The starting design is an antibody Fv that sits against a largely helical face of small ribosomal subunit protein uS15 from Bacteroides thetaiotaomicron. Its CDR-H3 loop lays hydrophobic side chains on the target, flanked by CDR-H1 and a more polar set of light-chain contacts. All structures and binding outcomes described here come from computation, not measurement.

Target sequence: MYLDAAEKQEIFGKYGKSNSDTGSTEAQIALFSYRISHLTEHMKLNRKDYSTERALTMLVAKRRRLLNYLKDKDITRYRSIVKELGLRK

Starting design, numbered sequentially along each chain: VH: QVQLVQSGAEVKKPGSSVKVSCKASGGYILHLVISWVRQAPGQGLEYLGWIVVYDGETKYNEKFKGRVTITADKSTSTAYMELSSLRSEDTAVYYCARSLKFGNFFLPLRYWGQGTMVTVSS VL: DVVMTQSPLSLPVTLGQPASISCRSSQSVLPSSINSDLYWFQQRPGQSPRRLIYKISNRDSGVPDRFSGSGSGTDFTLKISRVEAEDVGVYYCMQEDGLTVTFGQGTKLEIK

Folding the sequences together gives this model.
């Protein structure tokens, strides 16, 4: 477990006015990015863990779909989250 | 479960240095930030700085720049805060606290250590 | 640099009565921004600080609902709807900008 429940709740709260979800796409992108980063480091140390490699690939694809959704819906929010999380194409 | 355990109390002479340790356990090291906060007797909280344990990136409160050095050993999930050229005004309880950082996204000070009393006297 | 100013610095309250603590920031905290955030901490006598509120009004897990935060711009308030004996301690507001952290001076809450 890389983030506990309180930390996940805080991420959702920081993207909105409350734990209610005005920024849930950004919060999900952030959570996927934390997990992708964690699994990427795991794979450097455990190169033959093919089940984790598959999960990592699926998470990257899920994050890309969310980023594309946000880009189509609101380019300003897309640019902000990419900059804030340090994401690169 | 997340725990932060700090080194024991210290008594120091003016002009010397002190190094306080903070060992994080029960969590994952990636994006782990150890933040340092001090509190002089009867006074408020004062932020010193932070370190990203995994890569060593640091940020210091400008008030302490030049006197405080924060380092980490990622193999033991331990951060260290060293304060040099000690004065009696540096007498305080020194706390570490767990923060998380990812890019500009910051989750500060959710879990705290027990504190380390540092006394500076002649 | 950001300056956080709390008032009052000392707050005696009768048990069961409400308490209100103000915090003013020299720089604006925008509710929609993730790069600037406002927090409240409690420190009971002899204990480490405990985070109560993040992003102006969100209670941390395990914090009683008698605690509430509000405010915008540069002016923020922590309220305790009915003060209990366990609420004795010092309360701090804190602002961060993703890089630096600044605490207010603290407000000592006492039962009179």
């Amino acid at each position: 477990m890389y983030l506990d429940a309180a930390e996940k709740q805080e991420i959702f709260g920081k993207y909105g006015k409350s734990n209610s979800d005005t920024g849930s796409t950004e919060a999900q992108i952030a959570l996927f990015s934390y997990r992708i980063s964690h699994l990427t480091e795991h794979m450097k140390l455990n190169r033959k863990d093919y089940s984790t490699e598959r999960a990592l690939t699926m998470l990257v694809a899920k994050r890309r779909r969310l980023l594309n959704y946000l880009k189509d819906k609101d380019i300003t929010r897309y640019r902000s989250i990419v900059k804030e999380l340090g994401l690169r194409k | 479960q997340v725990q932060l355990v700090q080194s024991g109390a210290e008594v120091k002479k003016p002009g010397s240095s002190v190094k306080v340790s903070c060992k994080a356990s029960g969590g994952y090291i990636l994006h782990l930030v150890i933040s340092w906060v001090r509190q002089a007797p009867g006074q408020g909280l004062e932020y010193l700085g932070w370190i990203v344990v995994y890569d060593g990136e640091t940020k210091y409160n400008e008030k302490f720049k030049g006197r405080v050095t924060i380092t980490a050993d990622k193999s033991t999930s331990t951060a260290y805060m060293e304060l040099s050229s000690l004065r009696s005004e540096d007498t305080a309880v020194y706390y570490c606290a767990r923060s998380l950082k990812f890019g500009n996204f910051f989750l500060p000070l959710r879990y705290w250590g027990q504190g380390t009393m540092v006394t500076v006297s002649s | 640099d950001v300056v956080m100013t709390q008032s009052p610095l000392s707050l005696p309250v009768t048990l069961g009565q409400p308490a209100s603590i103000s915090c003013r920031s020299s720089q604006s905290v925008l509710p929609s921004s993730i790069n600037s955030d406002l927090y409240w901490f409690q420190q009971r006598p002899g204990q480490s600080p405990r985070r109560l509120i993040y992003k102006i009004s969100n209670r941390d897990s395990g914090v009683p609902d008698r605690f509430s935060g509000s405010g915008s711009g540069t002016d923020f308030t922590l309220k305790i709807s009915r003060v209990e004996a366990e609420d004795v301690g010092v309360y701090y507001c804190m602002q961060e900008d993703g890089l630096t952290v600044t605490f207010g001076q603290g407000t000592k809450l006492e039962i009179k």

What happens when heavy-chain Ile29Val and Phe105Leu make two hydrophobic side chains smaller?

Result: Predicted affinity increases, and this variant becomes the current lead. Position 29 in CDR-H1 has no stable target contact before or after. In CDR-H3, Phe105 lies against target Ile11, Lys14, Tyr15, Tyr34 and Leu85, whereas leucine keeps only Leu85. Fewer contacts do not explain a gain, and neither replacement can take sole credit.

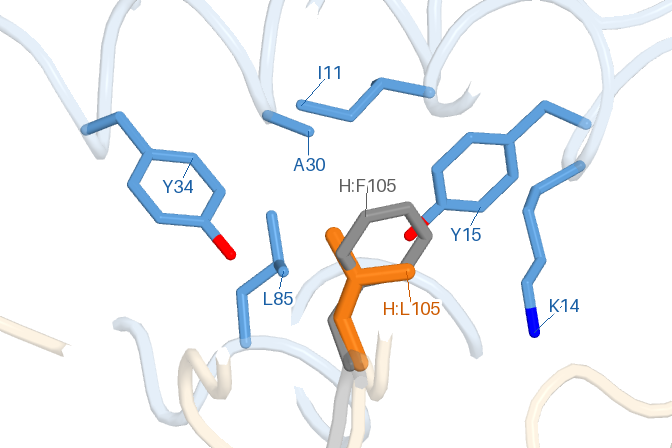
Heavy-chain Phe105Leu near target Ile11, Tyr15, Tyr34 and Leu85, with the old side chain gray, the new one orange and target residues blue. These views use one predicted model apiece and draw its polar contacts as dashes; the description keeps to bonds found in a majority of the models.

How does heavy-chain Gly27Tyr fare alongside light-chain Ile34Asp and Asp37Tyr?

Result: Predicted binding is essentially unchanged, so the current lead stays. Heavy-chain Tyr27 hydrogen-bonds to target Asp4 and touches Glu7. Light-chain position 34, however, lets go of target Tyr15 and Glu84, and position 37 trades its salt bridge with target Lys14 for packing. These effects may cancel.

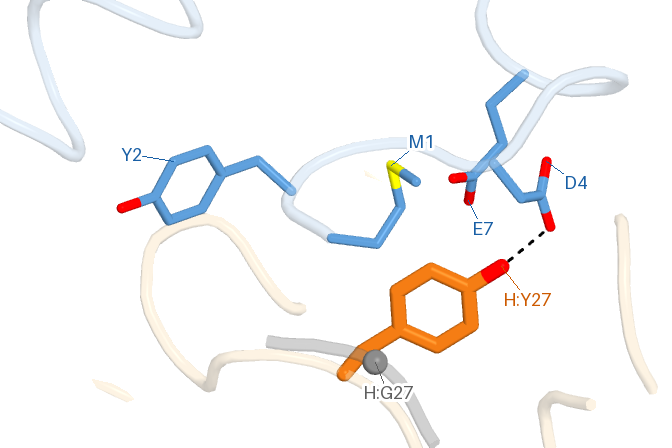
Heavy-chain Gly27Tyr beside target Met1, Tyr2, Asp4 and Glu7.

Does removing an aromatic ring through heavy-chain Tyr28Leu matter?

Result: Predicted affinity holds about level, and the replacement is not kept. Leucine preserves the contact with target Tyr2 and adds His38, suggesting that an aliphatic side chain can stand in for the ring in this setting.

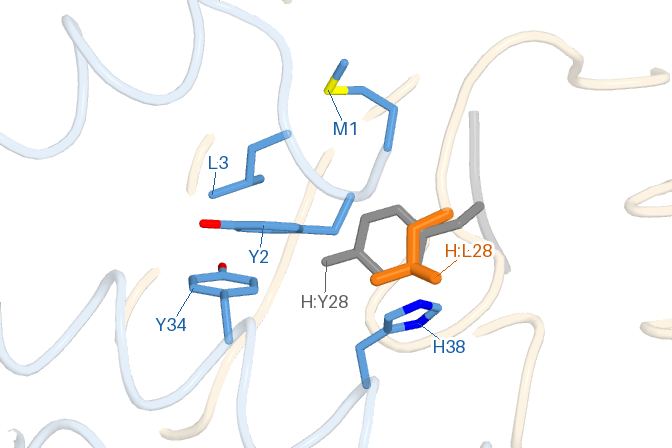
Heavy-chain Tyr28Leu among target Tyr2, Leu3, Tyr34 and His38.

What does a positive charge do in CDR-H3, introduced by heavy-chain Asn104Arg?

Result: There is a slight predicted gain, and the current lead takes on arginine. Both residues rest against target Glu84 and share a backbone-to-backbone hydrogen bond with it. Attraction to that glutamate may help, perhaps tempered by nearby target Lys83, though no salt bridge appears.

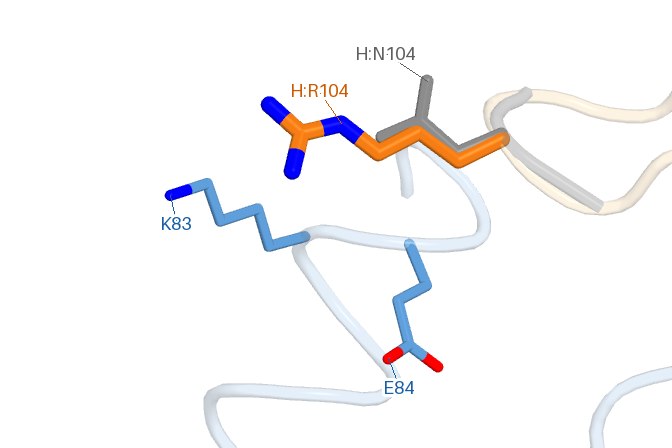
Heavy-chain Asn104Arg next to target Lys83 and Glu84.

What if light-chain Asp37Glu lengthens an acidic side chain?

Result: Predicted binding is about the same, and aspartate stays. Its salt bridge with target Lys14 dwindles to a glancing contact with glutamate, so matching charge does not ensure matching geometry. New contacts elsewhere, including heavy-chain Val29 against target Tyr2 and Tyr34, may compensate.

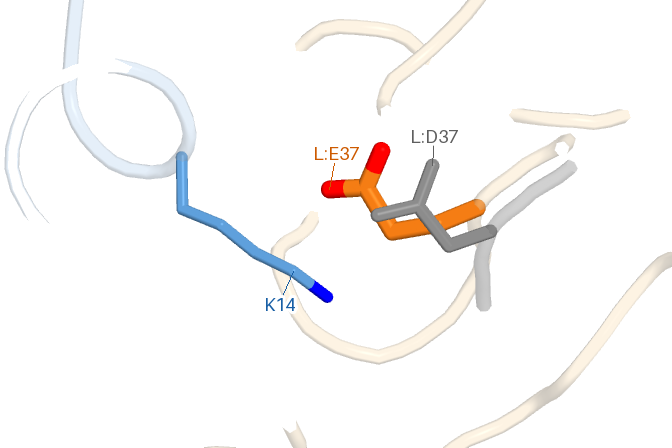
Light-chain Asp37Glu with target Lys14.

How does the interface respond to heavy-chain Tyr28Ser and Phe102Leu?

Result: No clear predicted gain or loss emerges, and neither is kept. Ser28 gives up target His38 but hydrogen-bonds to Tyr34 and the backbone of Tyr2. Leu102 still meets target Tyr34 and Leu85, exchanging Ser33 for Ala30, so it plausibly does much of phenylalanine's hydrophobic work.

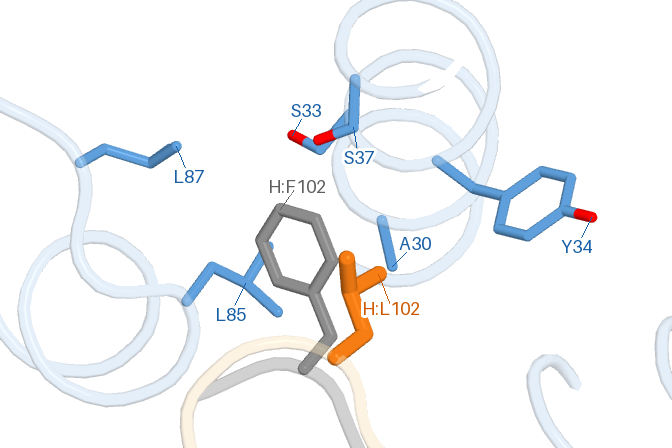
Heavy-chain Phe102Leu among target Ala30, Ser33, Tyr34 and Leu85.

What should we expect from heavy-chain Val52Tyr and Ser99Gly with light-chain Thr100Gln?

Result: Predicted binding is improved, and all three enter the current lead. None of these positions consistently touches the target, before or after. Elsewhere, heavy-chain His31 and Phe102 gain packing against target Ser37, and heavy-chain Leu100 reaches target Leu3, while hydrogen bonds to target Asp4 and Lys14 disappear. An indirect effect on loop shape is plausible, but the individual contributions cannot be separated.

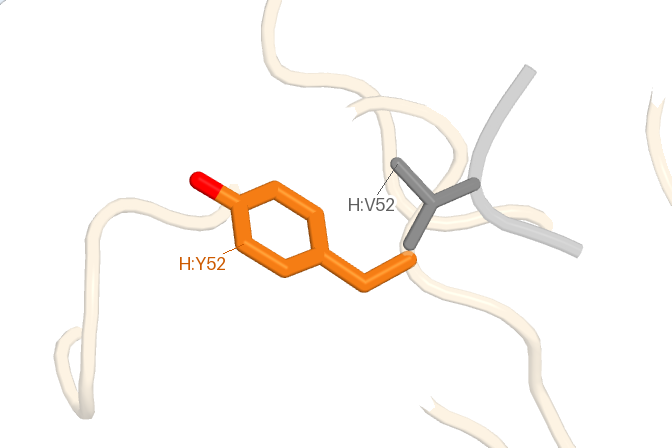
Heavy-chain Val52Tyr, with no target residue near enough to draw.

Where does pairing heavy-chain Tyr28Ser with light-chain Ile34Val take us?

Result: Predicted affinity decreases, and the current lead stands. Heavy-chain Tyr28 now lies against target Tyr2, Leu3 and Tyr34, whereas serine only brushes Tyr2 and His38. Light-chain Val34 loses isoleucine's contacts with target Tyr15 and Glu84. Lost packing at either site could be responsible.

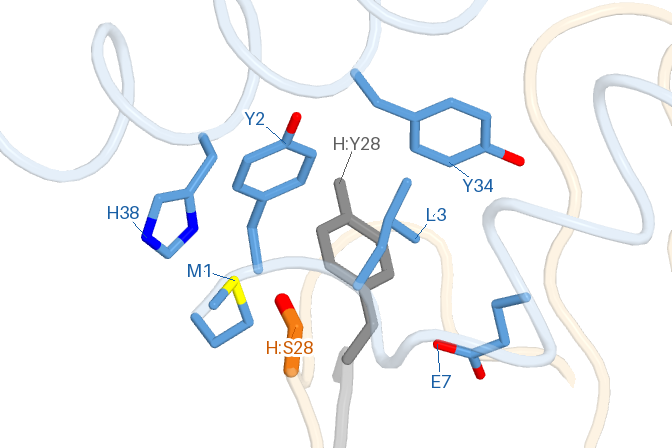
Heavy-chain Tyr28Ser near target Tyr2, Leu3, Tyr34 and His38.

What about two beta-branched replacements, heavy-chain Tyr28Thr and Leu105Ile?

Result: The predicted loss is large, and the variant is dropped. In the current lead, Tyr28 covers the patch around target Tyr2, and Leu105 meets target Lys14 and Tyr15. Branching near the backbone might disturb either fit, but the variant cannot be placed reliably on the target, leaving no new contacts to inspect.

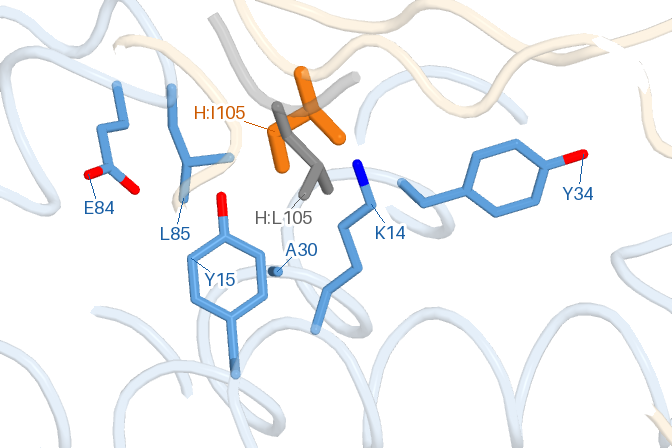
Heavy-chain Leu105Ile with target Lys14, Tyr15, Tyr34 and Leu85.

What follows when heavy-chain Leu107Asp and Arg110Asn make CDR-H3 less positive?

Result: Predicted binding is sharply reduced, and both are discarded. Leu107 nestles against target Glu10, Ile11 and Lys14, while Arg110 only grazes Ala6 and Glu10. The variant has no dependable modelled placement, so we can only infer that lost hydrophobic contact or repulsion from target Glu10 contributes.

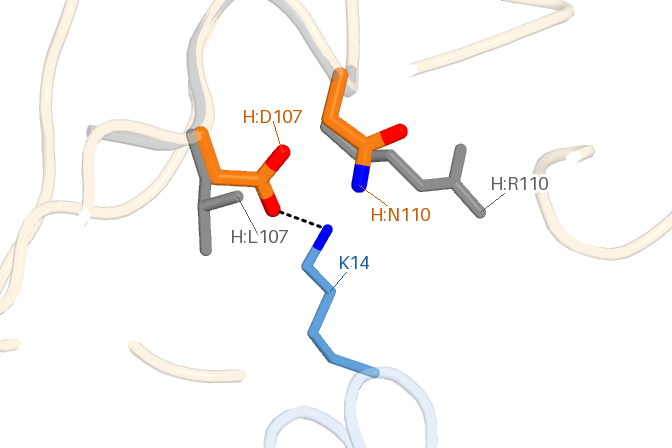
Heavy-chain Leu107Asp and Arg110Asn with target Lys14, the old binder overlaid on the new pose.

How do heavy-chain Tyr28Leu, Leu100Met and Arg104Lys behave together?

Result: Predicted affinity decreases greatly, leaving the current lead in place. Lys104 keeps arginine's contacts, but position 28 shifts from target Tyr2, Leu3 and Tyr34 to His38 and Glu41. Position 100 moves from target Leu3 and Glu7 to Ile11 and Tyr34, and heavy-chain Arg98 loses its salt bridge with target Glu7. Together these suggest a loosened hold on the target's N-terminal region.

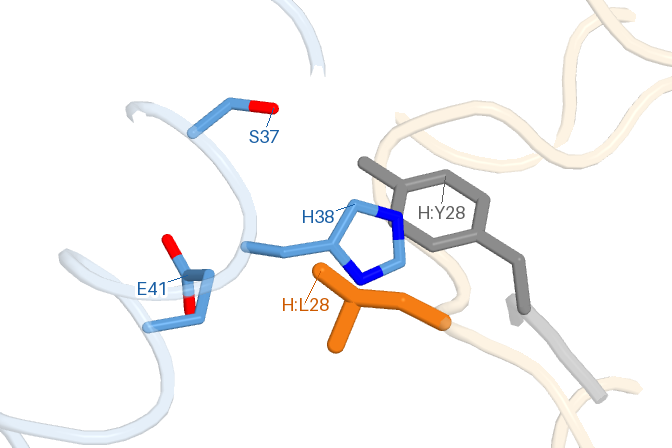
Heavy-chain Tyr28Leu near target Ser37, His38 and Glu41, the old binder overlaid on the new pose.

What comes of exchanging two basic residues through heavy-chain Arg104Gln and light-chain Lys55His?

Result: Predicted binding is effectively unchanged, and neither is carried forward. Heavy-chain Gln104 leaves target Lys83 but retains its packing and backbone hydrogen bond with Glu84. Light-chain His55, like lysine, touches target Lys14 and bonds to its backbone. Preserving those interactions may explain the tolerance.

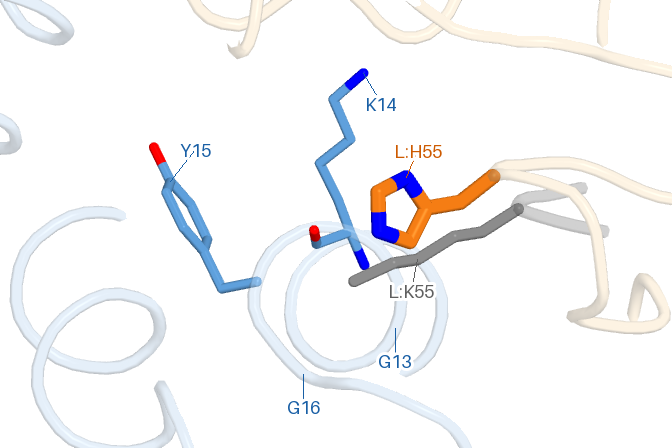
Light-chain Lys55His beside target Gly13, Lys14, Tyr15 and Gly16.

And if heavy-chain Tyr28Ser comes with heavy-chain Leu100Ile?

Result: A large predicted loss follows, so the current lead remains. Ser28 hydrogen-bonds to target His38 in place of tyrosine's broad packing, and Ile100 keeps target Glu7 but not Leu3. Both positions thus release Leu3, a possible cause, though the blame cannot be divided.

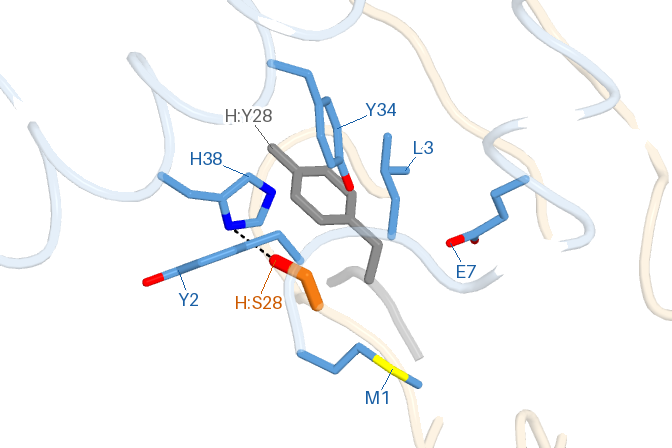
Heavy-chain Tyr28Ser with target Tyr2, Leu3, Glu7, Tyr34 and His38.

What is the effect of light-chain Ile34Lys and Lys55Ser?

Result: Predicted affinity scarcely moves, and the variant is not adopted. Lys34 maintains contact with target Tyr15 and Glu84, perhaps through its hydrocarbon stem. Ser55 leaves target Lys14 for Lys17, while heavy-chain Lys74 gains a salt bridge with target Glu41 that may offset the lost hydrogen bond.

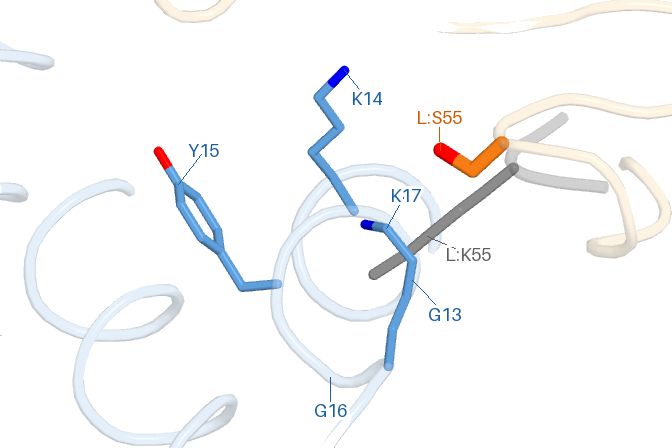
Light-chain Lys55Ser beside the target stretch from Gly13 to Lys17.

The best design overall carries heavy-chain Ile29Val, Val52Tyr, Ser99Gly, Asn104Arg and Phe105Leu, plus light-chain Thr100Gln. Its predicted binding is greatly improved over the start, and its interface is modelled with moderate confidence.

Final design: VH: QVQLVQSGAEVKKPGSSVKVSCKASGGYVLHLVISWVRQAPGQGLEYLGWIYVYDGETKYNEKFKGRVTITADKSTSTAYMELSSLRSEDTAVYYCARGLKFGRLFLPLRYWGQGTMVTVSS VL: DVVMTQSPLSLPVTLGQPASISCRSSQSVLPSSINSDLYWFQQRPGQSPRRLIYKISNRDSGVPDRFSGSGSGTDFTLKISRVEAEDVGVYYCMQEDGLQVTFGQGTKLEIK

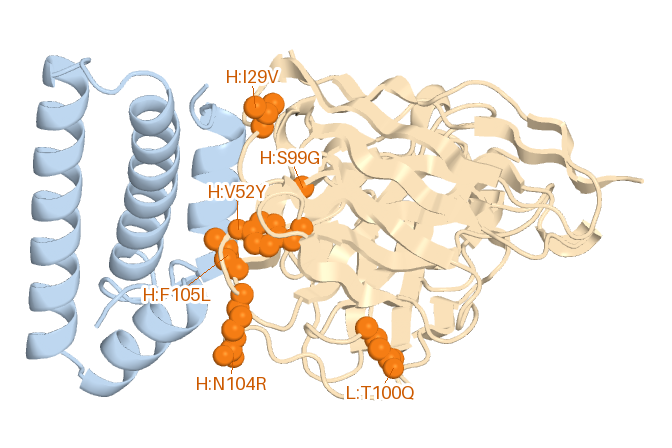
The whole final complex, with the target pale blue, the binder pale orange and side chains that differ from the start as orange spheres.

What, then, does this target want? The predictions favor a hydrophobic CDR-H3 surface: heavy-chain Leu100 against target Leu3 and Glu7, Phe102 or possibly leucine against target Tyr34 and Leu85, and Leu105 and Leu107 around target Ile11, Lys14 and Tyr15. Heavy-chain Tyr28 extends that packing to target Tyr2. It is replaceable in earlier leads, but every variant that removes it from the best design shows a predicted loss, always alongside other replacements.

Around this core, the favored design pairs heavy-chain Arg98 with target Glu7, light-chain Arg51 with target Glu10, and light-chain Asp37 and Glu96 with target Lys14. Heavy-chain position 104 bonds through its backbone and only slightly prefers arginine to asparagine, while light-chain positions 34, 37 and 55 allow some variety. The noncontacting trio of heavy-chain Tyr52, heavy-chain Gly99 and light-chain Gln100 is best kept together. The predictions argue against replacing heavy-chain Tyr28 along with Leu100 or Leu105, and against putting an acid at heavy-chain position 107 while removing Arg110.